User: The target is a putative redox protein from Bacteroidota, or possibly one domain of it: MPIMQVTRTEGDYGFTATDANNHSLRMDIPVDKGGLGNGFRPMQVLLAGLGGCSAVDVVSILKKQRQDLQDISISVDGEREPGKEPSLWQNASLVFELKGNIDEVKAYRAVELSIDKYCSVAETLRQAGAKLEWKVVVNGKTVTV

The starting design is an 80-residue minibinder: GRYRPFSEEELDRLRRIFQDPVFRRLAREAAASGRGAEDRAMEVLFIMFMDDDDEVDEDEFKAMVRENPEVMARVLAALQ

Predicted starting complex, target first:
């Protein structure tokens, strides 16, 4: 059984990715490119994976350090290589917004270790040439160390 | 000592962390930032070491490191 099954489910380019446990993800392309716009663009899914993978690490690390993380939200943006085909992610930027009773230095360290050591998606994109940068915001305050 | 010794499996894990490029970079950055470098390096070491049961907290871990001359010497070496 494959880890993922990707099947056309709508229009010319609307695809649904599923697994054996009935998780699903919709993909499509923009209307001006001939799609219906009813799902994430395939390259966008890589950025969603970057956010999700790094978030799991941050949660795990802060739990190990007995920090009271109540909420986590990550904004992920990126820029494609200009003028290239195929066009890879040239860079990506993440803003980690954390709420809770959390030591700011521990929060900064958790994100740093996730992006630099533990996040497999980050390492995959980095090895493909992407430059990754990030910021940490704790309870509305940008953390610098 | 006051705290249990590291097992051989734990010592092997620590030795691998001391050779990890991310640990070495973060320890050098801690050294460059001045006071508190030892404590910051040990915090990074703790995070990278604890990957299962979290029964040993950060303060206990740092104390276990200080009671082990080999491990403590490697922490100090990483700061140079």
């Amino acid at each position: 059984m494959p880890i993922m099954q990707v099947t056309r489910t709508e229009g010319d380019y609307g695809f649904t990715a599923t697994d054996a446990n009935n998780h699903s993800l919709r993909m499509d392309i923009p209307v001006d490119k001939g799609g219906l716009g009813n799902g994430f663009r395939p390259m966008q899914v890589l950025l969603a994976g970057l956010g999700g993978c790094s978030a799991v690490d941050v949660v795990s690390i802060l739990k190990k350090q007995r920090q009271d993380l109540q909420d986590i939200s990550i904004s992920v943006d990126g820029e494609r290589e200009p003028g290239k085909e195929p066009s890879l992610w040239q860079n990506a930027s993440l803003v980690f917004e954390l709420k809770g009773n959390i030591d700011e230095v521990k929060a900064y360290r958790a994100v740093e270790l996730s992006i630099d050591k533990y996040c497999s998606v980050a390492e995959t994109l980095r090895q493909a040439g992407a430059k990754l940068e990030w910021k940490v915001v704790v309870n509305g305050k940008t953390v610098t160390v | 000592g006051r705290y249990r010794p590291f097992s051989e499996e734990e010592l092997d894990r620590l030795r691998r962390i001391f050779q990890d490029p991310v640990f070495r970079r973060l320890a050098r950055e801690a050294a460059a930032s001045g006071r508190g470098a030892e404590d910051r390096a040990m915090e990074v070491l703790f995070i990278m070491f604890m990957d299962d049961d979290d029964e040993v907290d950060e303060d206990e871990f740092k104390a276990m490191v200080r009671e082990n001359p080999e491990v403590m010497a490697r922490v100090l070496a990483a700061l140079q």

How does it sit?

Reply: Mainly through its second and third helices, against a largely helical target surface. The binder's L26, I47 and M48 gather around the target's L113, with charged and polar contacts nearby. Nothing here is measured: the structures and all effects on binding are computed predictions.

User: The binder's M48 rests against the target's L113 and K117. Is M48W predicted to be good or bad for binding?

Reply: Bad. The mutant has no reliable modelled placement on the target. Tryptophan's rigid rings may be too bulky for a space that flexible methionine fits.

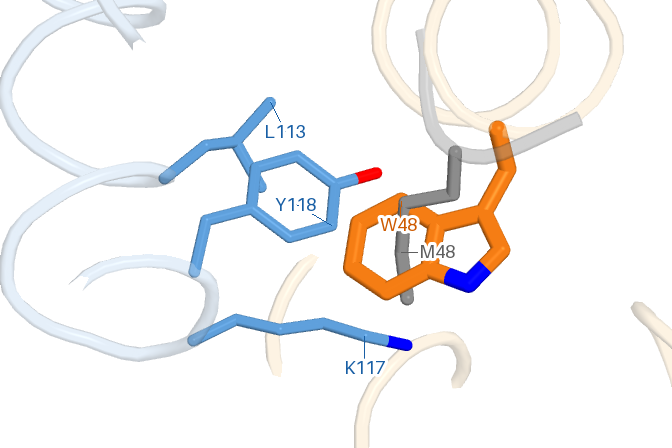
M48W beside the target's L113, K117 and Y118, with the old side chain gray, the new one orange and target residues blue. In every panel, a dashed line is a polar contact in that particular model; the text goes by what most predictions agree on, which may be fewer bonds.

User: E58, in the binder's fourth helix, hydrogen-bonds to the target's Q65 and forms a salt bridge with K106. Is E58K expected to outperform the baseline?

Reply: No, it is predicted to underperform, and its position on the target is uncertain. The charge reversal probably turns attraction to K106 into repulsion.

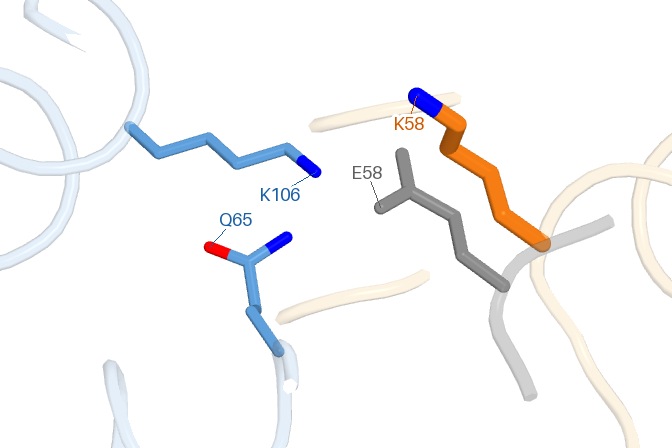
E58K with the target's Q65 and K106.

User: On the binder, L26 touches the target's E112 and L113, E29 lies near the like-charged E112, E43 bonds with Q65 and K106, and F46 grazes K64 and Q65. Can I order L26M/E29I/E43R/F46W without worrying about losing binding?

Reply: No, predicted binding drops sharply, with no dependable bound structure. Arginine near the positive K106 is one suspect, but the mutations cannot be judged separately.

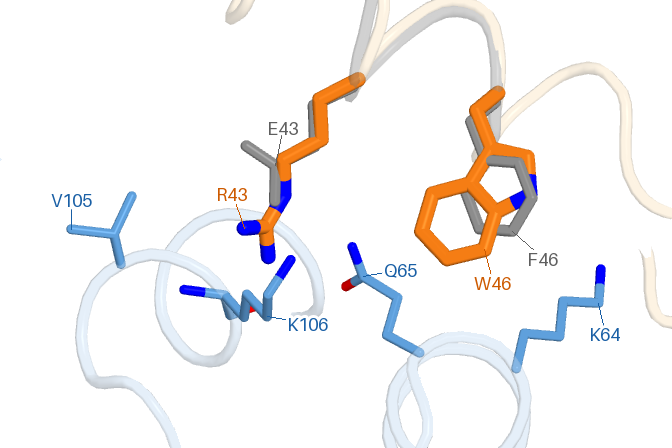
E43R and F46W laid onto the baseline's pose, near the target's K64, Q65, V105 and K106.

User: R40, in the binder's third helix, only brushes the target's R109. Could R40D give a tighter hold?

Reply: Yes, a tighter hold is predicted, and this mutant becomes the baseline. D40 also only brushes R109, so direct contacts don't explain the gain. Replacing a positive charge with a negative one near that arginine plausibly helps at a distance.

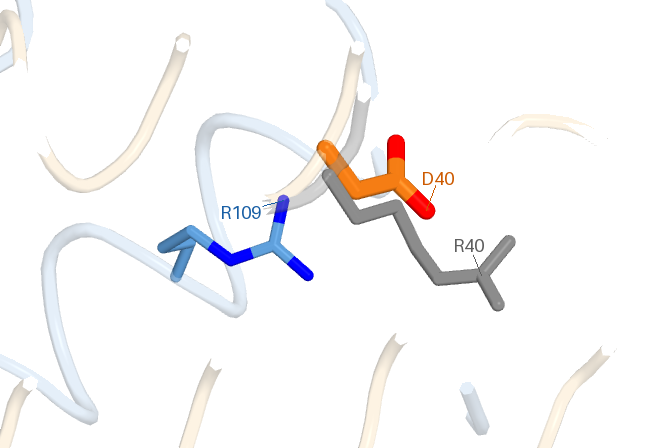
R40D beside the target's R109.

User: The binder's L26 meets the target's E112 and L113, while its loop residue D51 scarcely reaches K64. Good or bad for binding: L26I/D51R?

Reply: Very good, by prediction, and both mutations enter the baseline. I26 keeps the leucine's partners and adds R109, while R51 has no lasting target contact. Elsewhere, the binder's E29 pairs with R109, its V44 meets L113, and its D57 pairs with R66. Isoleucine's branched shape may seat the helix better, though neither mutation can take sole credit.

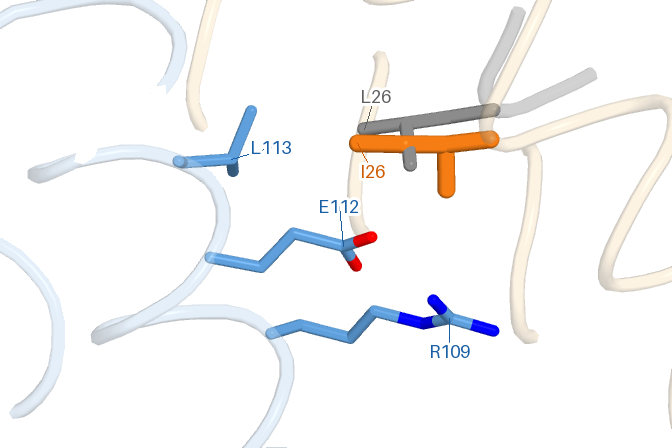
L26I with the target's R109, E112 and L113.

User: The binder's D20 pairs with the target's K117, R25 with E112 and D116, and E43 with K106, while I47 nestles against I61, Q65 and L113. Does D20M/R25V/E43P/I47V beat the baseline?

Reply: No, it is predicted to fall far short, and where it would sit is unclear. Losing those charge pairs and putting proline in a helix could both hurt, but no single mutation can be blamed.

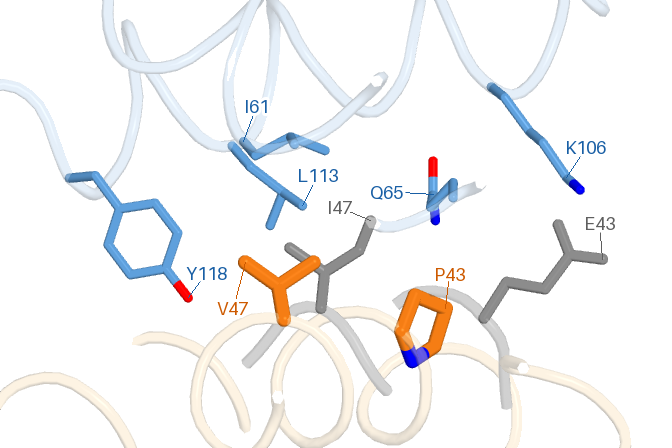
I47V and E43P near the target's I61, Q65, K106 and L113.

User: Can I safely order E43Q, given the salt bridge between the binder's E43 and the target's K106?

Reply: No, binding is expected to drop. Q43 still touches K106 but cannot form the salt bridge, and the binder's E29 loses its pairing with R109. Glutamine is about the same size as glutamate, so the charge seems to matter in this baseline.

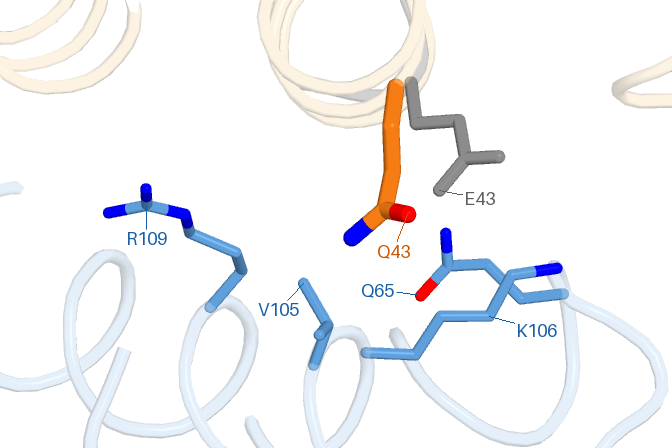
E43Q among the target's Q65, V105, K106 and R109.

User: The binder's R25 bridges to the target's E112 and D116, and M48 lies against L113 and K117. Could R25K/M48H tighten the hold?

Reply: No, the predicted hold is much looser. K25 preserves the salt bridges, whereas H48 only skims L113, K117 and Y118. That suggests a shorter, more polar histidine cannot replace methionine's packing, although the lysine may contribute too.

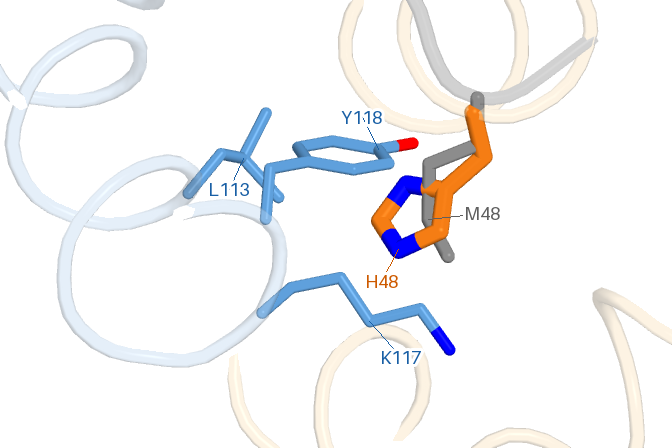
M48H beside the target's L113, K117 and Y118.

User: A30, in the binder's second helix, grazes the target's R109, and E43 pairs with K106. Is A30F/E43V good or bad for binding?

Reply: Very bad, in the prediction. F30 lies against R109, but the binder's D40 loses the salt bridge it makes there in the baseline. V43 gives up K106 and hardly reaches Q65. New bonds from the binder's M50 to K64, and from R51 to K64 and the target's D57, apparently cannot compensate. The ring may disturb charge pairing around R109, though its effect is not isolated.

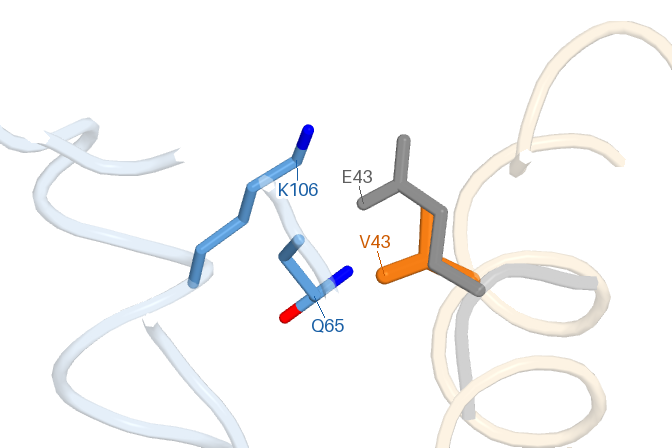
E43V with the target's Q65 and K106.

User: The binder's own D57, in a loop, forms a salt bridge with the target's R66. Does D57R outperform the baseline?

Reply: No, its predicted binding is weaker. R57 touches R66, putting positive charges together. The binder gains contacts with Q65 through E43 and F46, and with K64 through M50, but I26, E29 and V44 let go of R109. Repulsion may be shifting the whole binder.

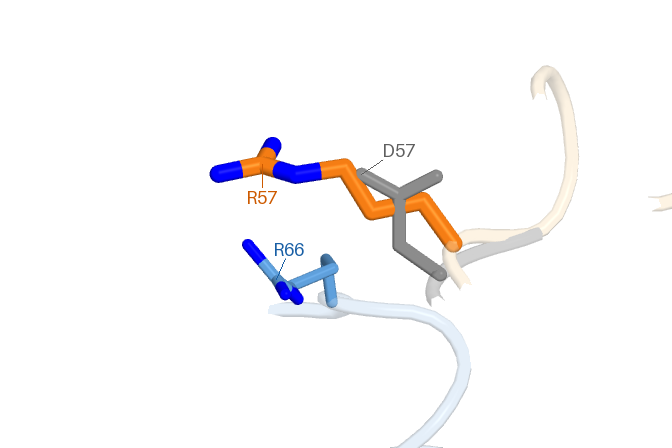
The binder's D57R beside the target's R66.

User: The binder's I47 sits against the target's I61, Q65 and L113. Can I order I47V alone without losing binding?

Reply: Yes, predicted binding improves, and I47V joins the baseline. Valine keeps the same partners, and the binder's M50 gains a backbone hydrogen bond to K64. The E43 salt bridge to K106 and the M48 contact with K117 disappear. A slightly smaller side chain may let the helix settle differently. Its earlier appearance among other mutations concealed this benefit.

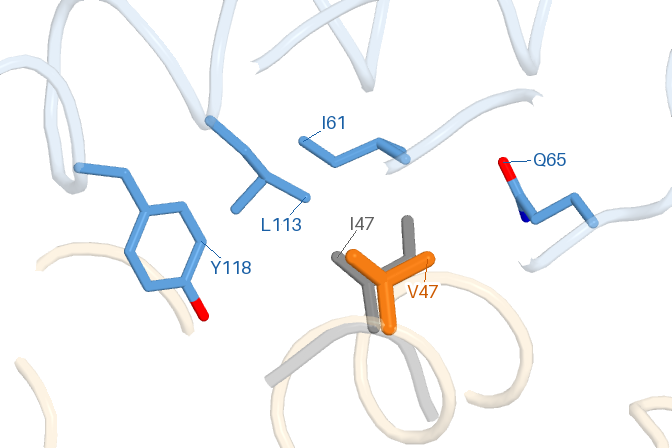
I47V with the target's I61, Q65, L113 and Y118.

User: The binder's E38 and E55 have no persistent target contacts, E43 now only grazes Q65 and K106, and M50 makes that backbone bond to K64. Could E38L/E43S/M50T/E55D give a tighter hold?

Reply: Yes, the modelled hold is tighter, and all these mutations carry forward. T50 keeps the backbone bond and adds packing and a further hydrogen bond with K64, as suits a small hydroxyl-bearing side chain. L38 and D55 stay clear of the target, and S43 remains marginal. The binder's F46 now rests on K64, while R51 pairs with the target's D57 and touches Y118. Threonine is a plausible contributor, though not isolated, and E43 may be dispensable because its salt bridge is already gone.

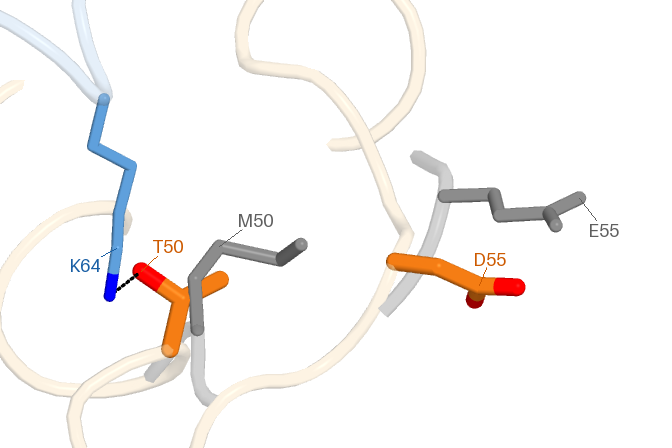
M50T and E55D with the target's K64.

User: R25, in the binder's second helix, still pairs with the target's E112 and D116. Good or bad for binding: R25P?

Reply: Bad, according to the prediction. P25 makes no stable target contact. The binder's D40 gains packing against R109, but R51 loses the target's D57 and Y118. Proline removes the positive charge and may also distort the helix.

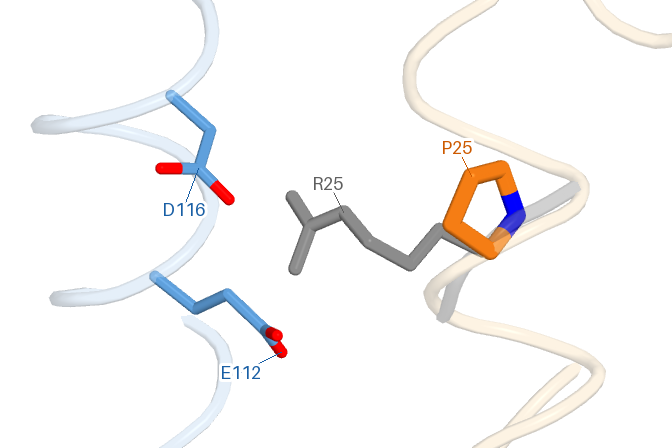
R25P near the target's E112 and D116.

User: The binder's R51 pairs with the target's D57 and leans on Y118. Does R51V outperform the baseline?

Reply: No, they are predicted to perform alike, so the baseline stays. V51 keeps the Y118 contact without the salt bridge, suggesting that this charge pair adds little.

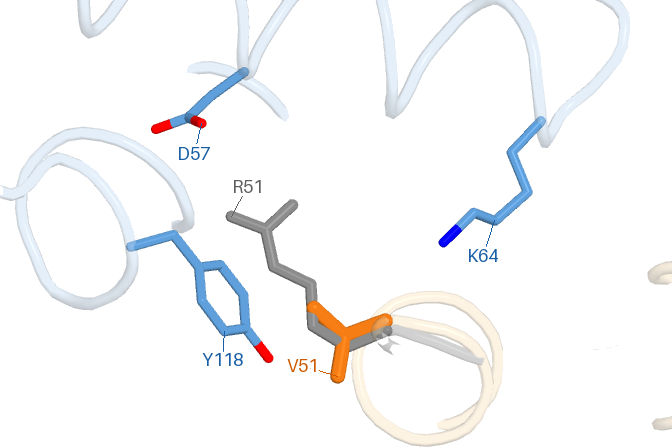
R51V with the target's D57, K64 and Y118.

User: Can I order R51T, replacing that same arginine by the target's D57 and Y118, without losing binding?

Reply: Yes, predicted binding holds steady, leaving the baseline unchanged. T51 has no consistent target contact. The binder's V47 gains a backbone hydrogen bond to K64, while T50 stops packing against it. Even the Y118 contact appears optional.

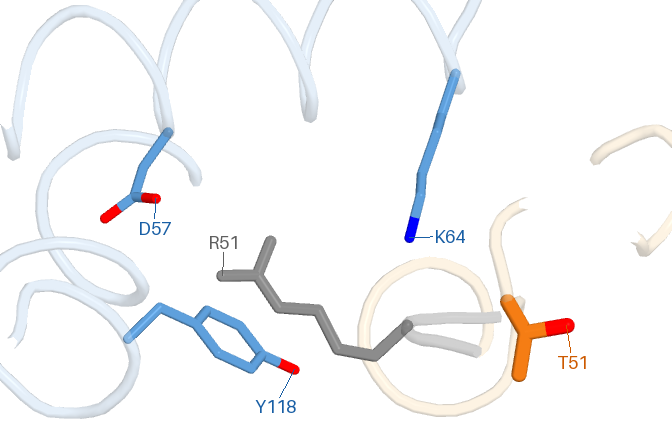
R51T with the target's D57, K64 and Y118.

User: The binder's D20 pairs with the target's K117, D40 touches V105 and pairs with R109, V44 meets R109 and L113, and F46 lies along K64 and Q65. Could D20E/D40Y/V44Q/F46L tighten the hold?

Reply: No, a far looser hold is predicted, with no trustworthy bound arrangement. Removing the acid near R109 and placing a polar group beside L113 could both be costly, but their shares are unknown.

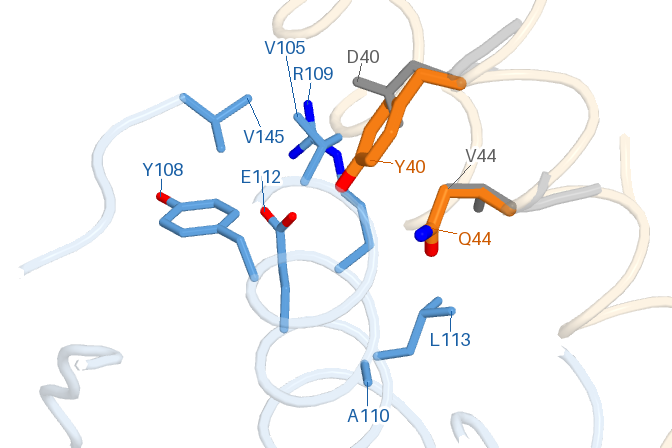
D40Y and V44Q laid onto the baseline's pose, near the target's V105, R109, E112 and L113.

User: Which design is best overall?

Reply: The one carrying L26I/E38L/R40D/E43S/I47V/M50T/D51R/E55D. It has a confidently modelled interface and is predicted to bind far better than the starting design.

Its sequence is: GRYRPFSEEELDRLRRIFQDPVFRRIAREAAASGRGALDDAMSVLFVMFTRDDDDVDEDEFKAMVRENPEVMARVLAALQ

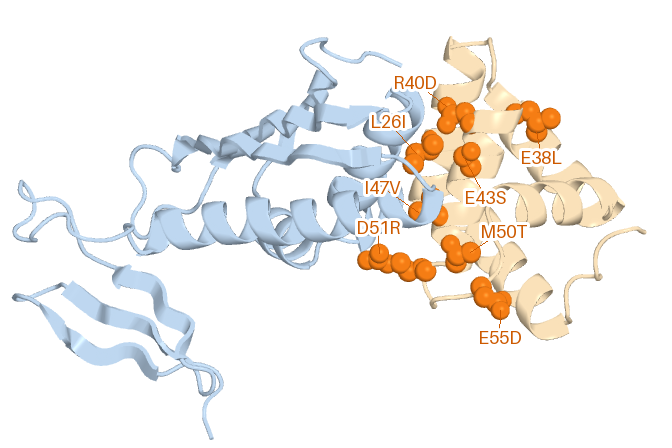
The final complex, with the target pale blue, the binder pale orange and side chains that differ from the start as orange spheres.

User: What does this target want from a binder?

Reply: The predictions favor modestly sized hydrophobic side chains around the target's L113 and I61, supplied by the binder's I26, V44, V47 and M48. Around these, they favor complementary charges: binder acids at 29 and 40 for R109, 20 for K117, 57 for R66 and 58 for K106, plus a positive residue at 25 for E112 and D116. The binder's V22 covers D116 and K117, while F46 and the hydrogen-bonding T50 engage K64. Position 51 tolerates arginine, valine or threonine.

The predictions argue against positive residues at binder positions 40, 57 and 58, tryptophan and probably histidine at 48, proline at 25, and removing the charge at 43 while it still pairs with K106.